Designing an antibody Fv against anaphase-promoting complex subunit 5

How can an antibody cover nonpolar side chains while also satisfying the charged and polar groups among them? That is the problem posed by this mostly helical site on anaphase-promoting complex subunit 5 from Rhodosorus marinus, where leucines and isoleucines share a surface with histidines, arginines and glutamates. All structures and binding effects here are computed predictions, and experiments might show something different.

Target sequence: MLAKIHLFLGQQHEALLKIRQITPFALNALPCRYRGEHHLTHAMCMAESDGHAYEEIVAELDRARTSFEKASYLTGYLETEILAAKTADRFSKQKERDQAAREARSISKRIGAAARKLPMVELGRLLSLAAMN

Starting Fv: VH: QVQLVESGGGVVQPGRSLRLSCAASGFTFSDYNMHWVRQTTGKGLEWVAIIFADGNQTYYADSVKGRLTISRDNSKNTLYLQMNSLRVEDTALYYCARLYNPFQLSPSDRPIWGQGTMVTVSS VL: DIQMTQSPSTLSASVGDRVTITCRASQSVDDYLAWYQQKPGKAPNLLIYKASFLQSGVPSRFSGSGSGTEFTLTISSLQPDDFATYYCQQSNQGVTFGQGTRVEIK

In silico complex, binder last:
């Protein structure tokens, strides 16, 4: 969580410091959503630096994917598949890129469907508030 | 020239105390979790304790819990091991170490070990 | 505590031999396992991290495999520089080392 905030602010060194502080033991005590955010952030840091094998980055992406699926956290899952597609493209892994891109599109549709339900629920809430007055 | 240098070892009687020190140089000490690991010919490497980078979390092996205390002073780049109520079975070469943790070190970094300081507990 | 058991404790081998050392964990450690080499009078040196990744500067004759509870270090063609003691280390829950495997010249 804190490491992801640093990456969002463009503070990559600070993000790495936070990733470096946690151990697998401490990480495994966290809820699946936060474990997913850790693995995704670690993969982002590895992808932005040179010298990491494709398989190393993918291993962290797989852990992020599994964690976000268990948490039903679609936003994190989508970010994971987008990074998976970008990473596969950089390493000339066309099959893996296309598969990750298809999965990202599928997740986007699921998010879009949930968002459409939100406007209908919000409209119902607004109508209820108006009826009170 | 990344370096860890232990000191404070020696020969002591059972029940006595020692304080080990480890001077770190060549890397940003305050960024890393640090460990003590001890070694004997009979048991090989035995992990003793960890202290987190900010000094606020510590964990110990069951064999030393309550008798040994890990601490650090980030302003002095120094790791410590306070050893109380020493037993013959605590006789070992004690290493200060920055151990590999897949989230703590980049793949290009290496773990760092000191030369070790010998602790002998005997009558 | 997670116990790590290595086998064999000692093995004798000749230059050119394929050497296999195993490490078994008392419960799953996922892939958070490292292999170290230690020579007499020296501190341990990392060979393999995260079960199967070769540390920078380590010869390619070293390889690691496994996950969960069973792990293997393989030296494909033993060299004179490889006569040493090898340790596995888990870091999934705390830190625990295996008891070591000494590789001796025949």

HC and LC mark the antibody's heavy and light chains, and each chain is numbered sequentially, not by an antibody convention. Every design is made from the parent sequence, meaning the best so far, and replaces it only by ranking higher.

1. What happens if we change LC phenylalanine 53 to arginine and LC asparagine 92 to phenylalanine? The old ring lies against target Glu55 and Glu56, and the asparagine shares a backbone hydrogen bond with target Phe25. Result: The design ranks far lower, and both edits are dropped. No reliable bound structure emerges, so we cannot tell whether the arginine reaches the glutamates, and neither edit can be blamed separately.

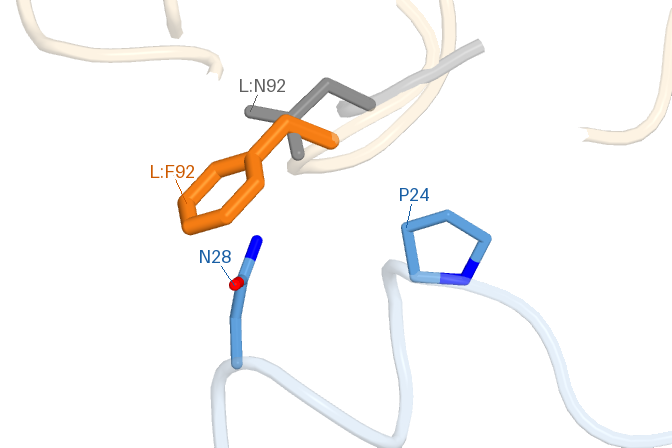
LC asparagine 92 to phenylalanine, with the old side chain in gray, the new one in orange, and target Pro24 and Asn28 in blue. Throughout, dashed lines are the polar contacts of just the one model drawn; the description keeps to bonds found in a majority of the models.

2. What about LC tyrosine 32 to glutamine, in CDR-L1, where the ring rests on target Pro24? Result: Predicted binding is far worse, and the antibody cannot be placed with confidence. Aromatic faces pack well against proline rings, and a flexible amide probably makes a poor substitute.

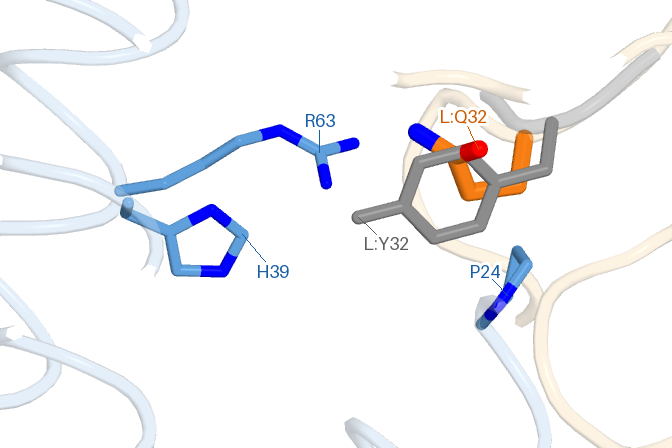
LC tyrosine 32 to glutamine, shown with target Pro24, His39 and Arg63.

3. Does moving a methyl branch matter? The edit is HC leucine 105 to isoleucine, at a CDR-H3 position with no consistent target contact. Result: This design ranks higher and becomes the parent sequence. HC Ile105 nestles against target Leu16, Ile19 and Cys45 and makes a backbone hydrogen bond to target His52. Elsewhere, HC Asp54 gains a backbone hydrogen bond to target Gln21, and HC Phe103 trades target Thr23 for Ile19. Branching nearer the backbone may help seat the loop on this nonpolar patch.

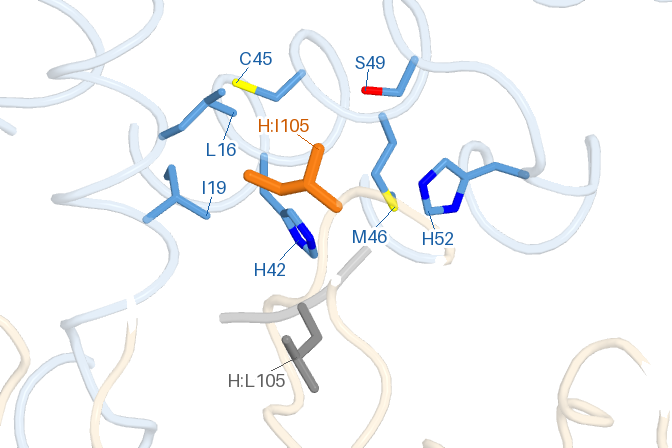
HC leucine 105 to isoleucine, with the old binder laid onto the new pose, beside target Leu16, Ile19, His42, Cys45, Met46, Ser49 and His52.

4. In the new parent sequence, HC Asp31 of CDR-H1 forms a salt bridge with target Arg20. What follows from changing HC aspartate 31 to methionine? Result: The design is predicted to bind better, and the edit is carried forward. Methionine lies along target His13, Leu16 and Leu17. Covering those side chains plausibly repays the lost ion pair, since surface salt bridges must compete with water.

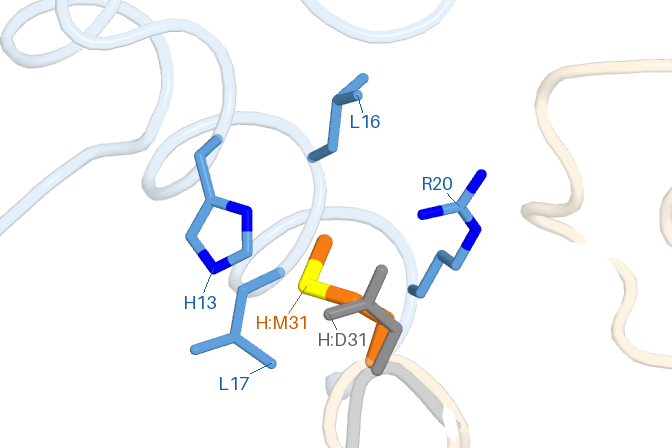
HC aspartate 31 to methionine, with target His13, Leu16, Leu17 and Arg20.

5. With that methionine in place, what if we return HC isoleucine 105 to leucine? The isoleucine now touches target Leu16, Ile19, Arg20 and Cys45, with backbone hydrogen bonds to target Ser49 and His52. Result: The design is far inferior by the score, so isoleucine stays. Leucine does reach the patch this time and adds target His42, but lacks the Arg20 and Ser49 contacts. HC Asn33 and HC Ala53 also lose hydrogen bonds to target Gln21, despite some new packing nearby. The preference therefore seems to concern how the loops settle, beyond simply reaching the patch.

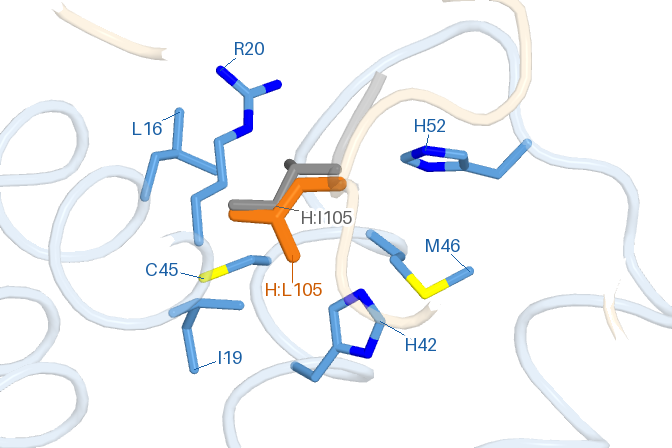
HC isoleucine 105 to leucine, among target Leu16, Ile19, Arg20, His42, Cys45, Met46 and His52.

6. What if one hydroxyl is added and another removed, through HC phenylalanine 52 to tyrosine and LC serine 91 to alanine? The CDR-H2 ring sits against target Gln21 and Thr23, while the CDR-L3 serine only grazes target Pro24. Result: The pair is superior by the score, and both edits enter the parent sequence. The contacts are unchanged and offer no explanation, nor can we divide the credit.

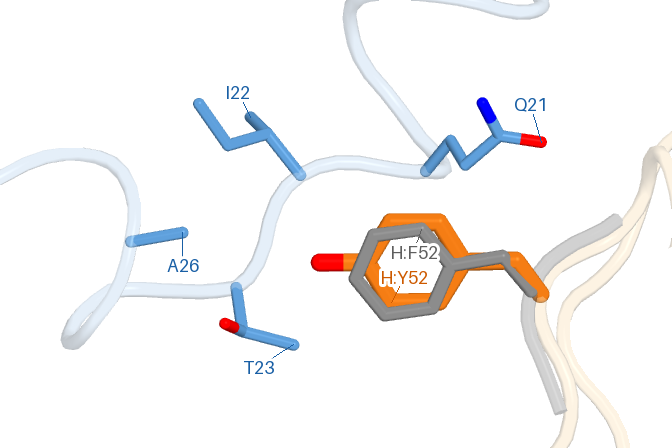
HC phenylalanine 52 to tyrosine, with target Gln21, Ile22, Thr23 and Ala26.

7. LC Asp30 in CDR-L1 makes a salt bridge with target Arg63. How does LC aspartate 30 to tryptophan fare? Result: It ranks far lower. The indole merely brushes target Asn28, and heavy-chain contacts shift, with HC Phe103 leaving target His39 and HC Tyr52 leaving target Thr23. Unlike the methionine in design 4, tryptophan appears to surrender a salt bridge for almost no packing.

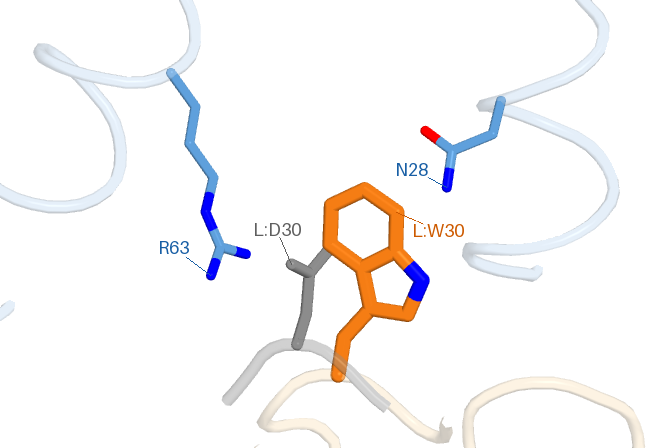
LC aspartate 30 to tryptophan, with target Asn28 and Arg63.

8. Suppose LC aspartate 30 to tryptophan comes with LC glutamine 93 to histidine. The aspartate pairs with target Arg63, and the CDR-L3 glutamine leans on target Phe25. What would you expect? Result: The combination is predicted to bind far worse. Histidine keeps the Phe25 contact, tryptophan only skims target Asn28 and Arg63, and LC Tyr32 stops packing against that arginine. Given design 7, the tryptophan could account for the drop.

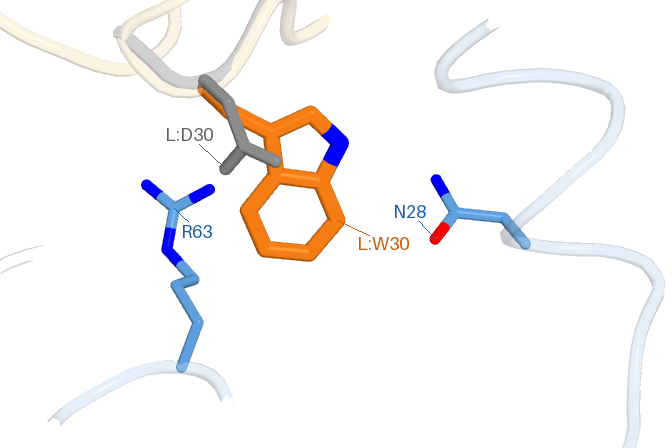
LC aspartate 30 to tryptophan in design 8, beside target Asn28 and Arg63.

9. And if LC aspartate 30 to tryptophan is paired with HC glutamine 57 to lysine? The aspartate has its bridge to target Arg63, while this CDR-H2 glutamine has no lasting target partner. Result: The design is far inferior by the score. Lysine finds no steady partner either, and tryptophan makes only glancing contact with target Asn28. The missing salt bridge is again the likely cause.

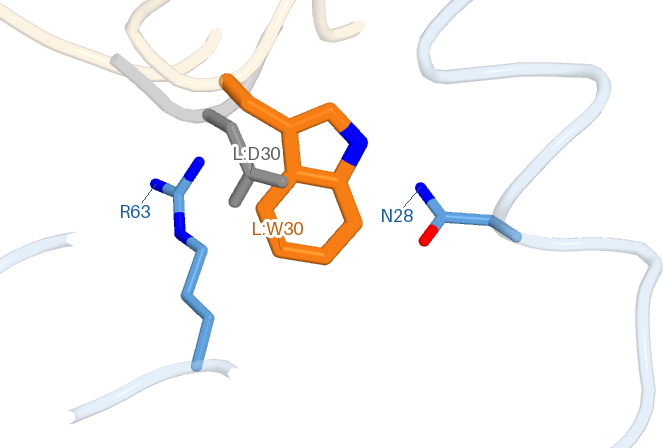
LC aspartate 30 to tryptophan in design 9, beside target Asn28 and Arg63.

10. What does LC glutamine 93 to histidine do alone, where the amide side chain meets target Phe25? Result: The ranking is about the same, and the parent sequence stands. Histidine also rests on Phe25, which suggests that either side chain can supply this contact and supports blaming the tryptophan in design 8.

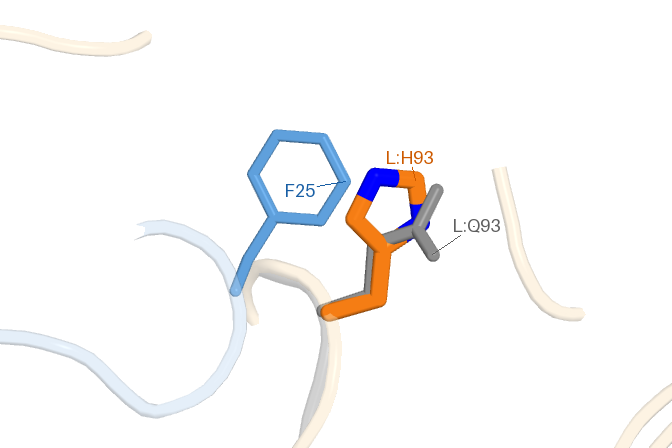
LC glutamine 93 to histidine, with target Phe25.

11. Next door, LC Gly94 has no regular contact with the target. What comes of changing LC glycine 94 to leucine? Result: Predicted binding is essentially unchanged, so glycine remains. Both the leucine and HC Tyr59 now touch target Phe25. The added contacts do not explain the flat outcome, though losing glycine's backbone freedom might offset them.

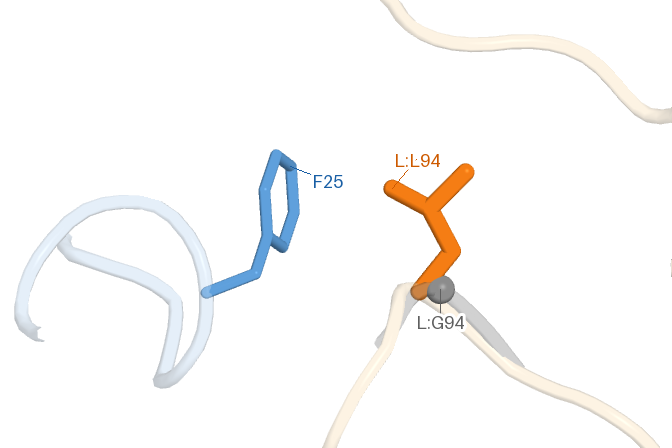
LC glycine 94 to leucine, with target Phe25.

12. LC Tyr32 now lies against target Pro24 and Arg63 and hydrogen bonds to the arginine. How does the site respond to LC tyrosine 32 to valine? Result: The design ranks far below the parent sequence and yields no trustworthy complex. Since polar glutamine and nonpolar valine both fare badly, the position probably depends on tyrosine's reach and flat ring, and perhaps its hydroxyl.

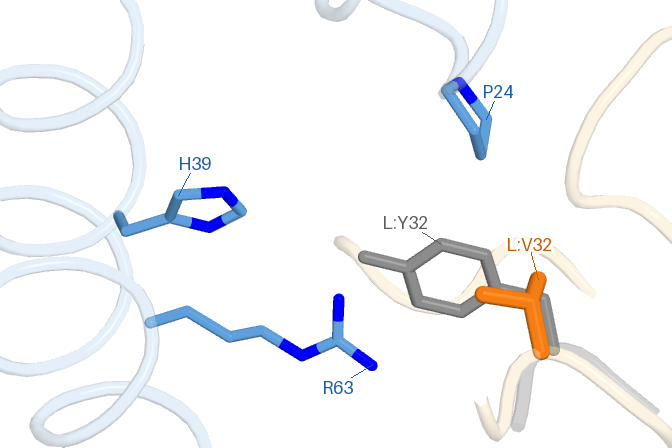
LC tyrosine 32 to valine, with target Pro24, His39 and Arg63.

13. What is the effect of HC proline 107 to threonine, where CDR-H3 meets Gly51 in a target loop? Result: The two are roughly level by the score, and proline is retained. Threonine makes only faint contact with target Asp50 and Gly51, so neither proline's packing nor its rigidity seems essential.

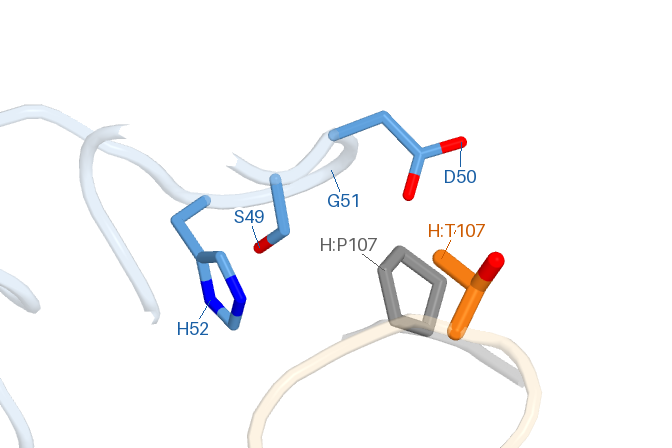
HC proline 107 to threonine, with target Ser49, Asp50, Gly51 and His52.

14. HC Phe103 in CDR-H3 sits among target Ile19, Ile22, Pro24, Leu27, His38, His39 and His42, with a backbone hydrogen bond to His42. What happens on changing HC phenylalanine 103 to isoleucine? Result: Binding is predicted to be far worse, with no dependable placement on the target. Isoleucine is also hydrophobic, but is probably too short and too differently shaped to fill the ring's space.

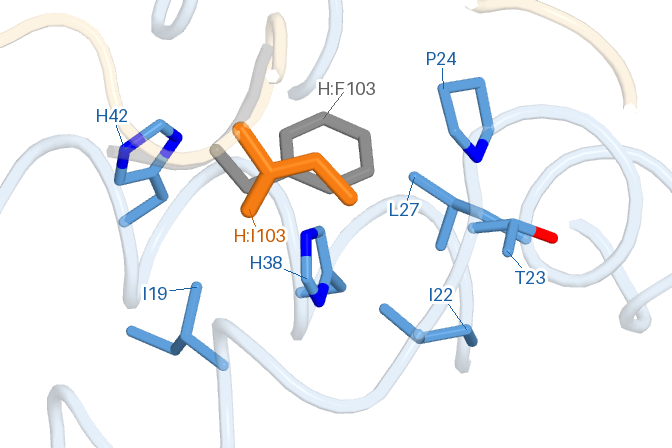
HC phenylalanine 103 to isoleucine, among target Ile19, Ile22, Thr23, Pro24, Leu27, His38 and His42.

15. LC Lys50 in CDR-L2 forms a salt bridge with target Glu60 but also lies near the positive target Arg63. Which way does LC lysine 50 to glutamate tip the balance? Result: The design ranks far lower, and lysine stays. The bound arrangement is too uncertain to read, but replacing attraction to Glu60 with repulsion plausibly costs more than Arg63 could return.

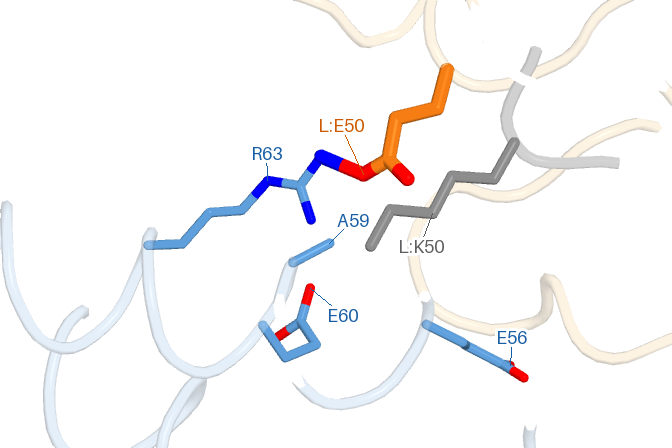
LC lysine 50 to glutamate, with target Glu56, Ala59, Glu60 and Arg63.

Design 6 is the best overall and is predicted to bind far better than the starting Fv. It carries HC Met31, HC Tyr52, HC Ile105 and LC Ala91, and its interface is modelled with confidence.

Final Fv: VH: QVQLVESGGGVVQPGRSLRLSCAASGFTFSMYNMHWVRQTTGKGLEWVAIIYADGNQTYYADSVKGRLTISRDNSKNTLYLQMNSLRVEDTALYYCARLYNPFQISPSDRPIWGQGTMVTVSS VL: DIQMTQSPSTLSASVGDRVTITCRASQSVDDYLAWYQQKPGKAPNLLIYKASFLQSGVPSRFSGSGSGTEFTLTISSLQPDDFATYYCQQANQGVTFGQGTRVEIK

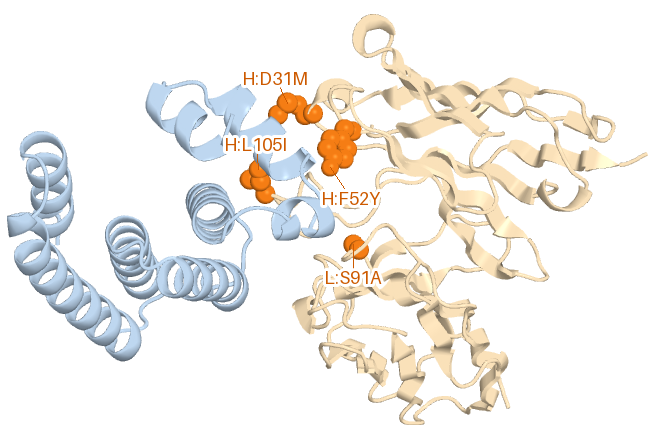
The whole final complex, with the target pale blue, the binder pale orange, and side chains that differ from the start as orange spheres.

So what does this target want from a binder? On the heavy chain, the predictions favor nonpolar side chains of particular shapes: phenylalanine at HC 103 among the target's aliphatic residues and histidines, isoleucine at HC 105 against target Leu16, Ile19 and Cys45, and methionine at HC 31 over target Leu16 and Leu17. HC Tyr52 and LC Ala91 are supported only as a pair.

On the light chain, they favor tyrosine at LC 32 against target Pro24 and Arg63, along with matched charges: aspartate at LC 30 for target Arg63 and lysine at LC 50 for target Glu60. LC 93, LC 94 and HC 107 tolerate the substitutions tried, without gain.

The predictions argue against replacing the rings at HC 103 and LC 32 with smaller side chains, restoring leucine at HC 105, combining LC Arg53 with LC Phe92, reversing the charge at LC 50, or trading the LC 30 salt bridge for bulk that finds little to rest on.